# A nanobody against a bacterial VOC family protein

The target, a bacterial VOC family protein: MKLNQVTVTVDNMDAAIAFYERLGMTLIVHTHERYARFELPGGETFSLHLGDRPGTDGPALYFEVENVDTEYDRLRRAGIEFDTEPVTQSWLWREAWFSDPAGNRLCLYRAGENRRFPPWRKKG

The starting nanobody, numbered sequentially like the target: QVQLVESGGGSVQAGGSLRLSCAASGVIDILNIMGWFRQAPGKQREFVAAIFLETDKTYYADSVKGRFTITRDNAKNTMYLQMDSLKPEDTAVYYCNAVRTLGEFRREQYWGQGTQVTVSS

Predicted structure:
Amino acid sequence: MKLNQVTVTVDNMDAAIAFYERLGMTLIVHTHERYARFELPGGETFSLHLGDRPGTDGPALYFEVENVDTEYDRLRRAGIEFDTEPVTQSWLWREAWFSDPAGNRLCLYRAGENRRFPPWRKKG
Amino acid sequence: QVQLVESGGGSVQAGGSLRLSCAASGVIDILNIMGWFRQAPGKQREFVAAIFLETDKTYYADSVKGRFTITRDNAKNTMYLQMDSLKPEDTAVYYCNAVRTLGEFRREQYWGQGTQVTVSS
């Protein structure tokens, strides 16, 4: 089983498409203001549905990058506004938080081996 | 709720040592991580060190490896940061941090009020 496709709700399709293209995603499907699908450089897919603005309890989306500081600088120069500068959290993930135009919470991150094998990994 | 109170800050000359303490109280039985952050004037708060409470495994920012040591006294619910070979670049407000994890993306963080460390050349 692989989790390699996620769909989120946006309230303005044109604004959201422009935003995710600035992140470096490639638009591969577009159905007249209602649906869009992108591919990421690693082959994952990501989709948008038109709907009401999501609430604050929606999922947070994490996008792994090789270097959070470099991608943060690149995306800032491309006009992305971040909620935080890059910070290494006490759980050893380096993170920079931002939002899409609909308010979906997004994170650039790098965790290395701590994604799967953190020091607090549950024992068998 | 978790409360964190730092102490032990002060002024020292370069090459000197300080030991910071962070006393934790409240509902601390499900804390996963305790650690230290610091914020120098005009800079963002940055990670210094962490200790993982299940394993006592420790991690350090590259800038402090070999000079700083994080430890804890479980009986006193107190974490320490031993700071040796201090440099003027270590001047900052130091914050105690604790994390109560409800899941990978549902974390509660707790912060102390901060304690000033000043290192003069």
């Amino acid at each position: 089983m692989k989790l390699n496709q996620v769909t989120v709700t946006v309230d303005n399709m044109d604004a959201a498409i422009a935003f995710y293209e600035r992140l470096g995603m490639t638009l591969i499907v577009h159905t007249h203001e209602r649906y869009a699908r992108f591919e990421l450089p690693g082959g994952e897919t990501f989709s948008l549905h038109l709907g009401d603005r999501p609430g604050t309890d929606g999922p947070a989306l994490y996008f792994e990058v090789e270097n959070v500081d470099t991608e943060y600088d690149r995306l800032r120069r491309a006009g992305i506004e971040f909620d935080t500068e890059p910070v290494t959290q006490s759980w050893l993930w380096r993170e920079a938080w931002f939002s899409d135009p609909a308010g979906n919470r997004l994170c650039l991150y790098r965790a290395g081996e701590n994604r799967r094998f953190p020091p607090w990994r549950k024992k068998g | 709720q978790v409360q964190l109170v730092e102490s032990g800050g002060g002024s020292v000359q370069a090459g000197g040592s300080l030991r910071l303490s962070c006393a934790a109280s409240g509902v601390i039985d499900i804390l996963n991580i305790m650690g230290w952050f610091r914020q120098a004037p005009g800079k963002q708060r940055e990670f210094v060190a962490a200790i993982f409470l299940e394993t006592d495994k420790t991690y350090y920012a590259d800038s402090v490896k070999g000079r700083f040591t994080i430890t804890r006294d479980n009986a006193k619910n107190t974490m320490y940061l031993q700071m040796d070979s201090l440099k003027p670049e270590d001047t900052a407000v130091y914050y105690c941090n604790a994390v109560r994890t409800l899941g990978e993306f549902r974390r509660e963080q707790y912060w102390g009020q901060g304690t000033q460390v000043t290192v003069s050349s």

All structures and all gains, losses and ties in binding here were computed, not measured.

## The CDR2 and CDR3 loops

We began with Glu54Asp/Phe105Tyr in the binder, which left predicted binding about as it was. Position 54, in CDR2, had no stable contact with either acid. In CDR3, Phe105 had grazed the target's Tyr62, whereas tyrosine rested on its Ala60, apparently an even trade. The starting design stayed.

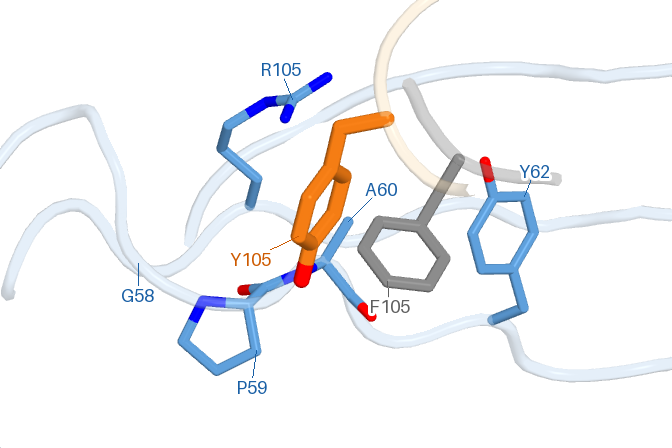
Phe105Tyr near the target's Ala60 and Tyr62, with the old side chain gray, the new one orange and target residues blue. Dashes in these pictures mark polar contacts in a single prediction; the text follows the consensus of the predictions, so the two can differ.

The verdict on Tyr59Trp/Asn97Leu was greatly reduced predicted binding. Tyr59, in CDR2, had lain against the target's Leu92 and Pro119, while Asn97, in CDR3, had hydrogen-bonded to its Ser90. Tryptophan is bulkier and leucine's side chain cannot hydrogen-bond, but with no reliable pose we could not apportion the blame.

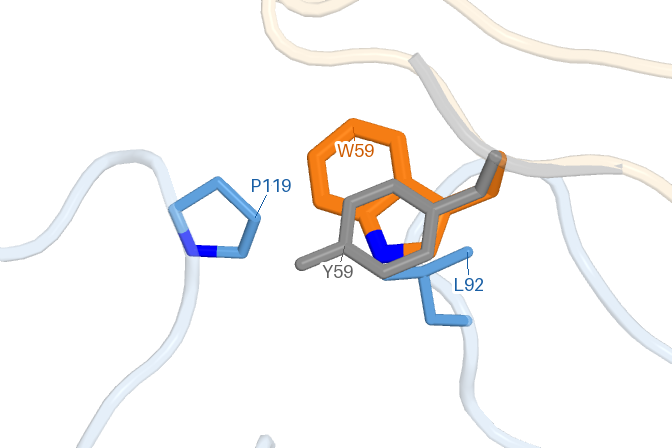
Tyr59Trp, laid onto the earlier pose, beside the target's Leu92 and Pro119.

Next came Phe52Ser/Asn97Gln, predicted to bind more loosely than the best design so far. In CDR2, Phe52 had covered the target's Leu92, Pro119 and Trp120, a nonpolar patch that serine is probably too small to bury. Glutamine also lengthened the side chain that had bonded to the target's Ser90. The new pose was uncertain.

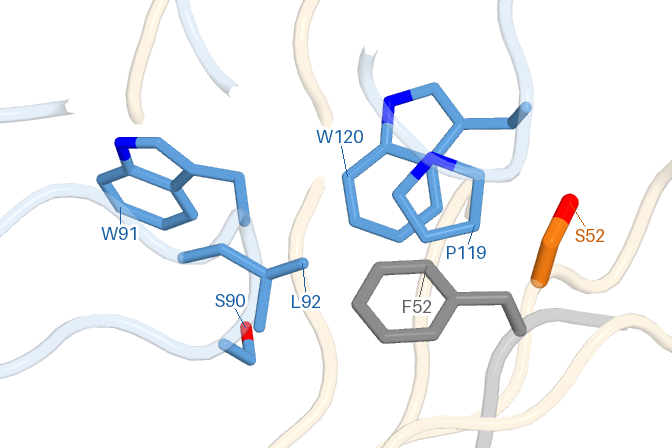
Phe52Ser beside the target's Leu92, Pro119 and Trp120.

The Phe105Thr/Gln109Phe variant was judged far worse in predicted binding. Gln109, in CDR3, had leaned on the target's Trp91, and Phe105 had only brushed its Tyr62. A rigid ring might fit poorly where flexible glutamine had been, though no dependable pose emerged to test that.

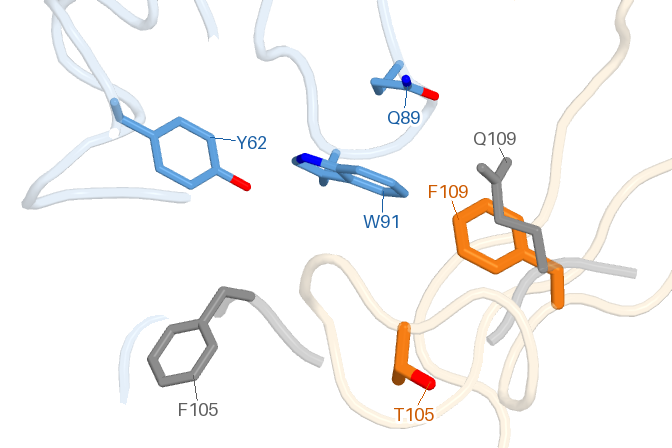
Phe105Thr/Gln109Phe with the target's Tyr62, Gln89 and Trp91.

Ile30Ser/Phe52Tyr/Gln109Ser lowered predicted binding. Ile30, in CDR1, had made no lasting contact, Phe52 gained a hydroxyl beside the nonpolar patch, and serine shortened a side chain that had reached the target's Trp91. The pose was again unresolved, as was each mutation's share. We still had the starting design.

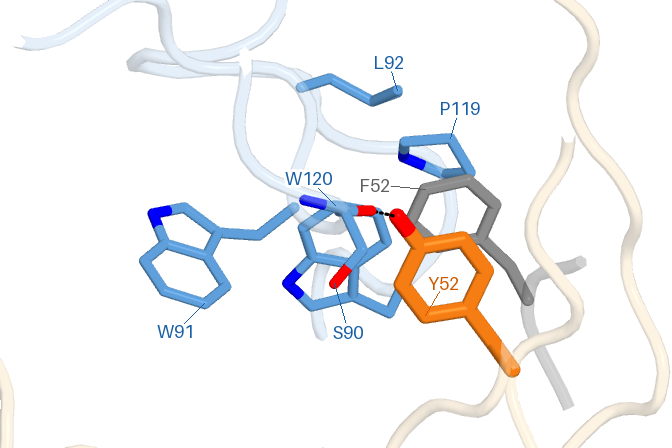
Phe52Tyr near the target's Trp91, Leu92, Pro119 and Trp120.

For Thr55Asn/Glu104Pro/Phe105Gly, the prediction was a gain in binding, and this became the best design so far. The contacts did little to explain it. Position 55 shifted its light touch from the target's Pro119 to Trp120, position 104 remained unengaged, and Gly105 skimmed the target's Tyr62 as phenylalanine had. The binder's Ile33 even lost its packing on Trp120, and Phe52 its packing on Pro119. Proline restricts a backbone and glycine permits unusual turns, so the pair may have reshaped CDR3.

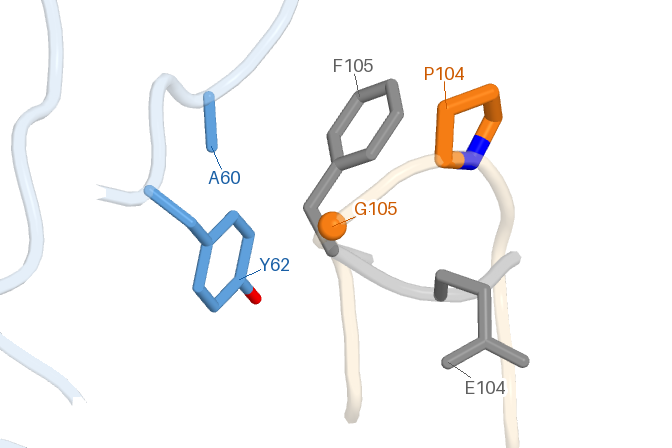
Glu104Pro/Phe105Gly near the target's Ala60 and Tyr62, with the old binder laid onto the new pose.

On that background, Asp56Gly left predicted binding essentially unchanged and was not kept. Neither residue at this CDR2 position held the target. The binder's Phe52 regained the target's Pro119 and Asn55 hydrogen-bonded to that proline's backbone, yet these additions brought no clear benefit.

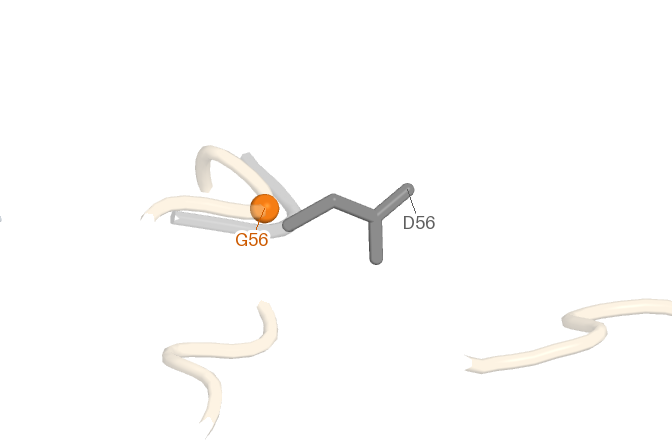
Asp56Gly, with no target residue close enough to be drawn.

The verdict on Phe52Tyr/Glu108Gln was improved predicted binding, so both mutations were carried forward. Tyr52 sat against the target's Trp120 just as phenylalanine had, and position 108, which lost a negative charge, had no stable contact before or after.

The differences lay elsewhere. The binder's Tyr59 now hydrogen-bonded to the backbone of the target's Ser90 and gained packing on Ser90 and Trp120. Meanwhile Asn97 gave up its bond to Ser90, and framework Phe47 left the target's Thr88. A better-seated Tyr59 was a plausible reason for the gain, though neither mutation could be credited alone.

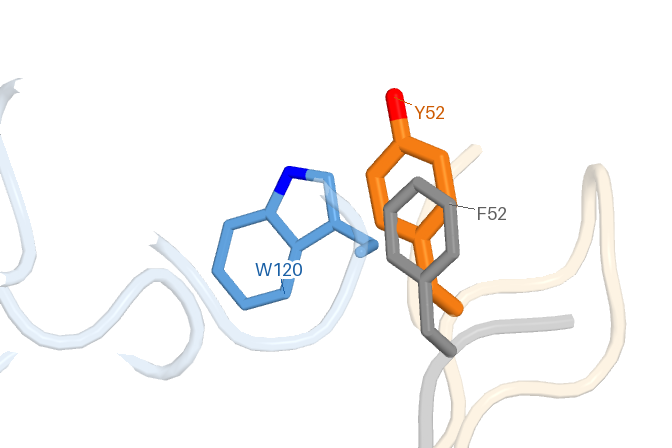
Phe52Tyr beside the target's Trp120.

## Around the target's Ser90, Trp91 and Trp120

We then evaluated Lys57Ser/Tyr59Leu/Gly105Asn, predicted to be a much looser binder than the best design so far. The binder's Lys57 had lain along the target's Pro119 and Trp120, and Gly105 had sat lightly against its Ala60, Tyr62, Trp97 and Arg105. The mutations shortened the lysine, removed Tyr59's ring and hydroxyl, and added bulk at the glycine. Any of these could have mattered, and no trustworthy pose was found.

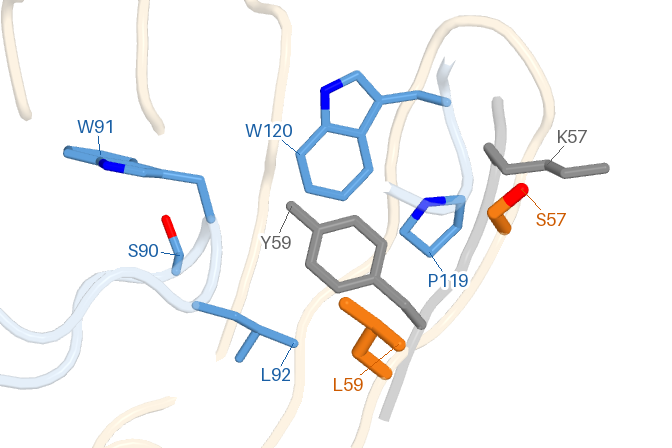
Lys57Ser/Tyr59Leu with the target's Ser90, Leu92, Pro119 and Trp120.

Tyr59Glu, on its own, was judged worse in predicted binding. Glutamate kept contact with the target's Leu92 but lost Ser90, Pro119 and Trp120, along with the backbone hydrogen bond. That made chemical sense, since a carboxylate is costly to bury on a nonpolar surface and cannot normally donate a hydrogen bond.

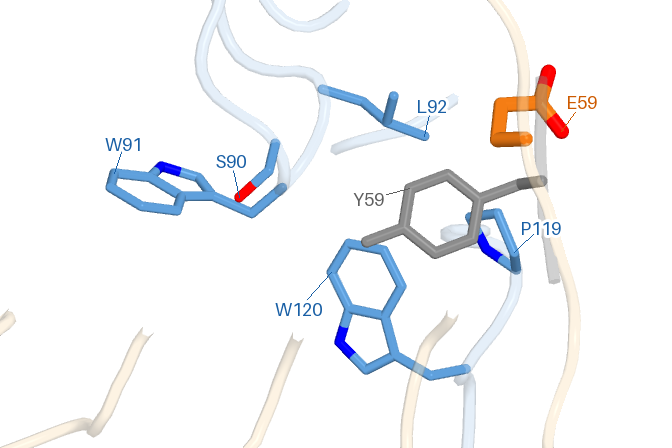
Tyr59Glu among the target's Ser90, Leu92, Pro119 and Trp120.

Arg107Lys sharply lowered predicted binding. The CDR3 arginine had packed against the target's Trp91, whereas lysine found no lasting partner. Tyr59 also lost its hold on the target's Ser90 and Trp120, and new packing by the binder's Ile33, Gln44 and Phe47 did not compensate. Since the charge was preserved, the likely difference was arginine's flat guanidinium group, which lies well against aromatic rings.

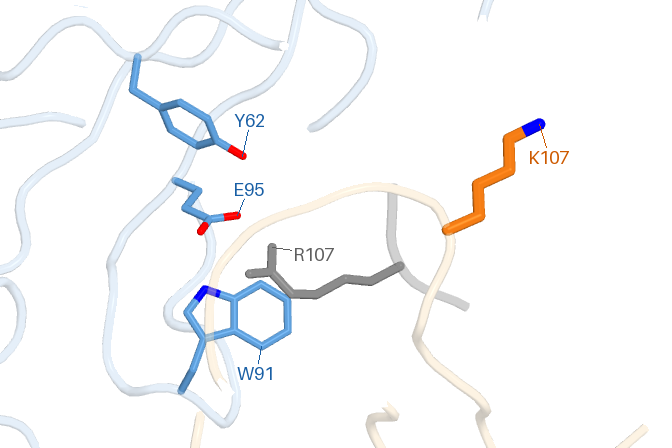
Arg107Lys with the target's Tyr62, Trp91 and Glu95.

For Pro104Trp/Arg106Tyr, the prediction was a large loss of binding. By then the binder's Pro104 rested on the target's Pro59, and Arg106 grazed its Thr56 and Asp57. Trp104 kept Pro59 and hydrogen-bonded to the Asp57 backbone, while Tyr106 bonded to the target's Gly58 backbone and packed on its Ala60 and Arg105.

But the binder's Tyr59 again let go of Ser90 and Trp120, even as Asn97 recovered its bond to Ser90. The larger CDR3 residues may have won their local contacts by shifting the binder out of a better position.

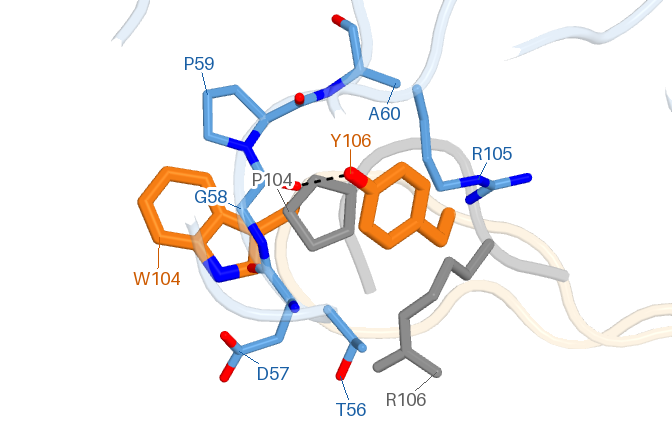
Pro104Trp/Arg106Tyr along the target's Thr56 to Ala60 loop and Arg105.

Tyr59Val greatly weakened predicted binding. Valine still touched the target's Leu92, Pro119 and Trp120, but lost the packing and hydrogen bond at Ser90. The binder's Ile33 also left Ser90, while Ala50 met it. Nonpolar contact alone thus seemed insufficient, although the contacts did not explain why valine fared worse than glutamate.

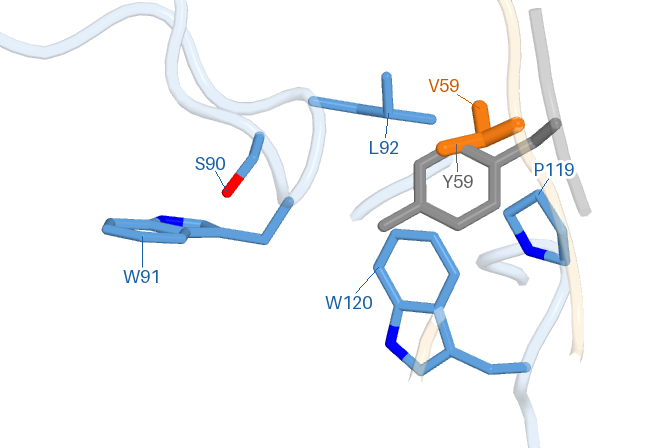
Tyr59Val among the target's Ser90, Leu92, Pro119 and Trp120.

The verdict on Tyr52Phe/Asn55Phe/Arg106Met was much reduced predicted binding. Phe52 spread from the target's Trp120 onto Leu92 and Pro119. Phe55 brushed the target's Pro119 and Lys123 instead of Trp120, and Met106 had no stable contact. The binder's Tyr59 lost its grip on Ser90 while Asn97 regained its bond there, reversing the earlier exchange. That hinted that Tyr52 helped seat Tyr59, but the accompanying mutations left this open.

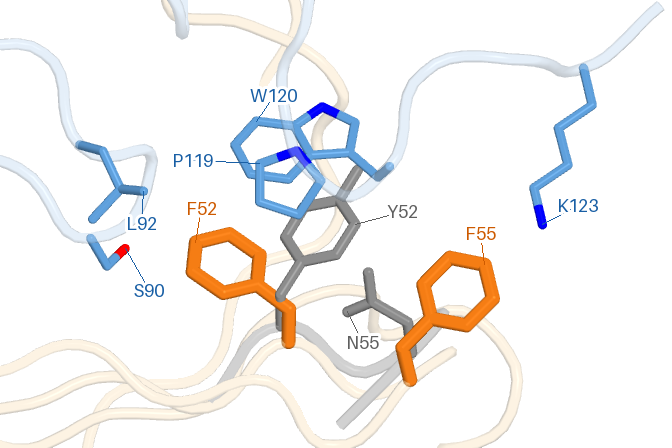
Tyr52Phe/Asn55Phe near the target's Leu92, Pro119, Trp120 and Lys123, with the old binder laid onto the new pose.

## The loops and their surroundings

Next was Leu102Ile, predicted to bind more tightly, and it became the best design so far. Neither side chain made steady contact, but the binder's Pro104 now also packed on the target's Asp57 and Gly58. Isoleucine branches close to the backbone and may have adjusted the shape of CDR3. The gain came even though the binder's Arg106 approached the target's like-charged Arg105.

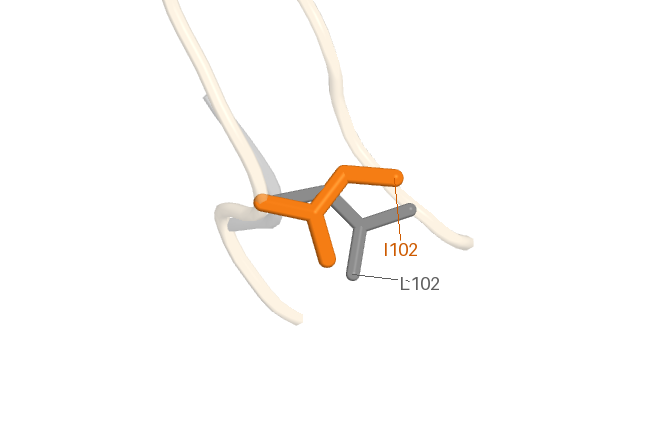
Leu102Ile, with no target residue close enough to be drawn.

The Tyr52Leu/Tyr59Phe variant was judged far worse in predicted binding. Leu52 still met the target's Trp120, and Phe59 retained the tyrosine's packing partners but could not hydrogen-bond to the Ser90 backbone. The binder's Ile33 lost the target's Ser90, and Lys57 lost its Pro119. The missing hydroxyl was a reasonable suspect, though the loss of the ring at 52 could also have contributed.

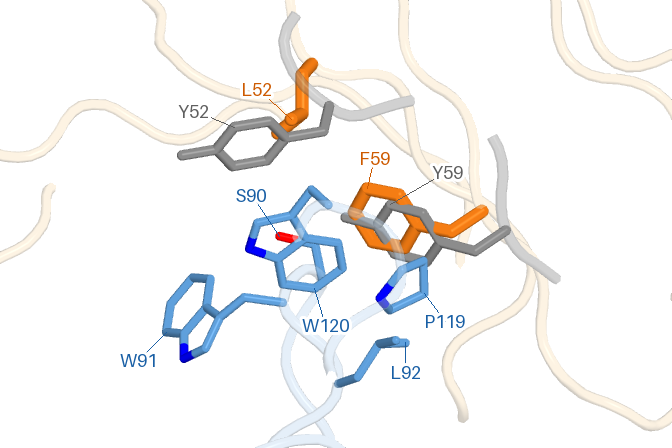
Tyr52Leu/Tyr59Phe with the target's Ser90, Leu92, Pro119 and Trp120.

Ile28Thr kept predicted binding about steady and was not adopted. This CDR1 position had no stable target contact with either residue, which probably explained why a more polar side chain was tolerated.

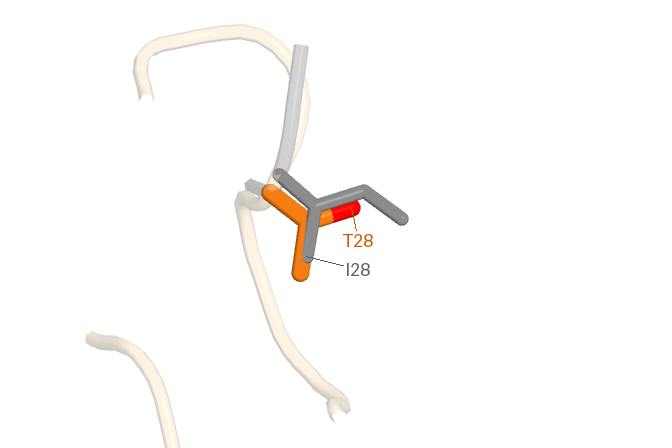
Ile28Thr, with no target residue close enough to be drawn.

## The whole interface

The best design overall carried Phe52Tyr/Thr55Asn/Leu102Ile/Glu104Pro/Phe105Gly/Glu108Gln. It was predicted to bind far better than the start, with a confidently modelled interface.

Its sequence: QVQLVESGGGSVQAGGSLRLSCAASGVIDILNIMGWFRQAPGKQREFVAAIYLENDKTYYADSVKGRFTITRDNAKNTMYLQMDSLKPEDTAVYYCNAVRTIGPGRRQQYWGQGTQVTVSS

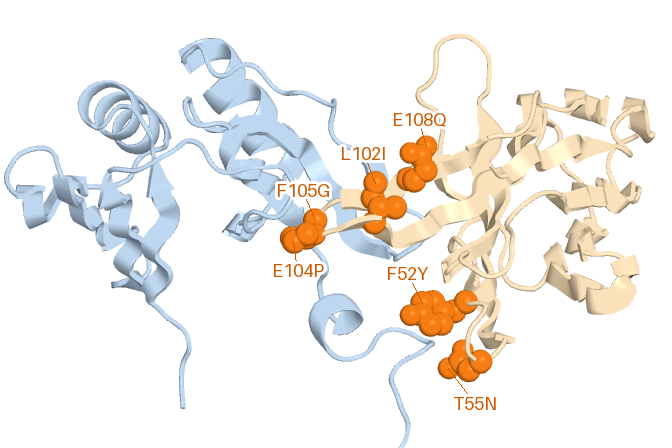
The final complex, with the target pale blue, the binder pale orange and the side chains that differ from the start as orange spheres.

So what did this target want? The predictions favored tyrosine at binder position 59, its ring on the target's Leu92, Pro119 and Trp120 and its hydroxyl available to the Ser90 backbone. Tyr52 and Lys57 completed that patch, and Asn55 bonded to the Trp120 backbone. They also favored arginine at 107 against the target's Trp91, alongside the nonpolar Ile33 and Val99.

Other support came from residues never tested alone. The framework's Phe37 and Phe47 covered the target's Ser90, Gln44 hydrogen-bonded to its Glu85 and Pro86, and Gln109 to its Gln89. In CDR3, compact Pro104 lay on the target's Asp57 to Pro59 loop and Gly105 made a backbone bond to its Arg105, with Ile102 apparently helping indirectly.

The predictions argued against replacing Tyr59, substituting lysine for Arg107, or placing large aromatics at both 104 and 106. Added contacts were not favored when they came at the cost of Tyr59's hold on the target's Ser90.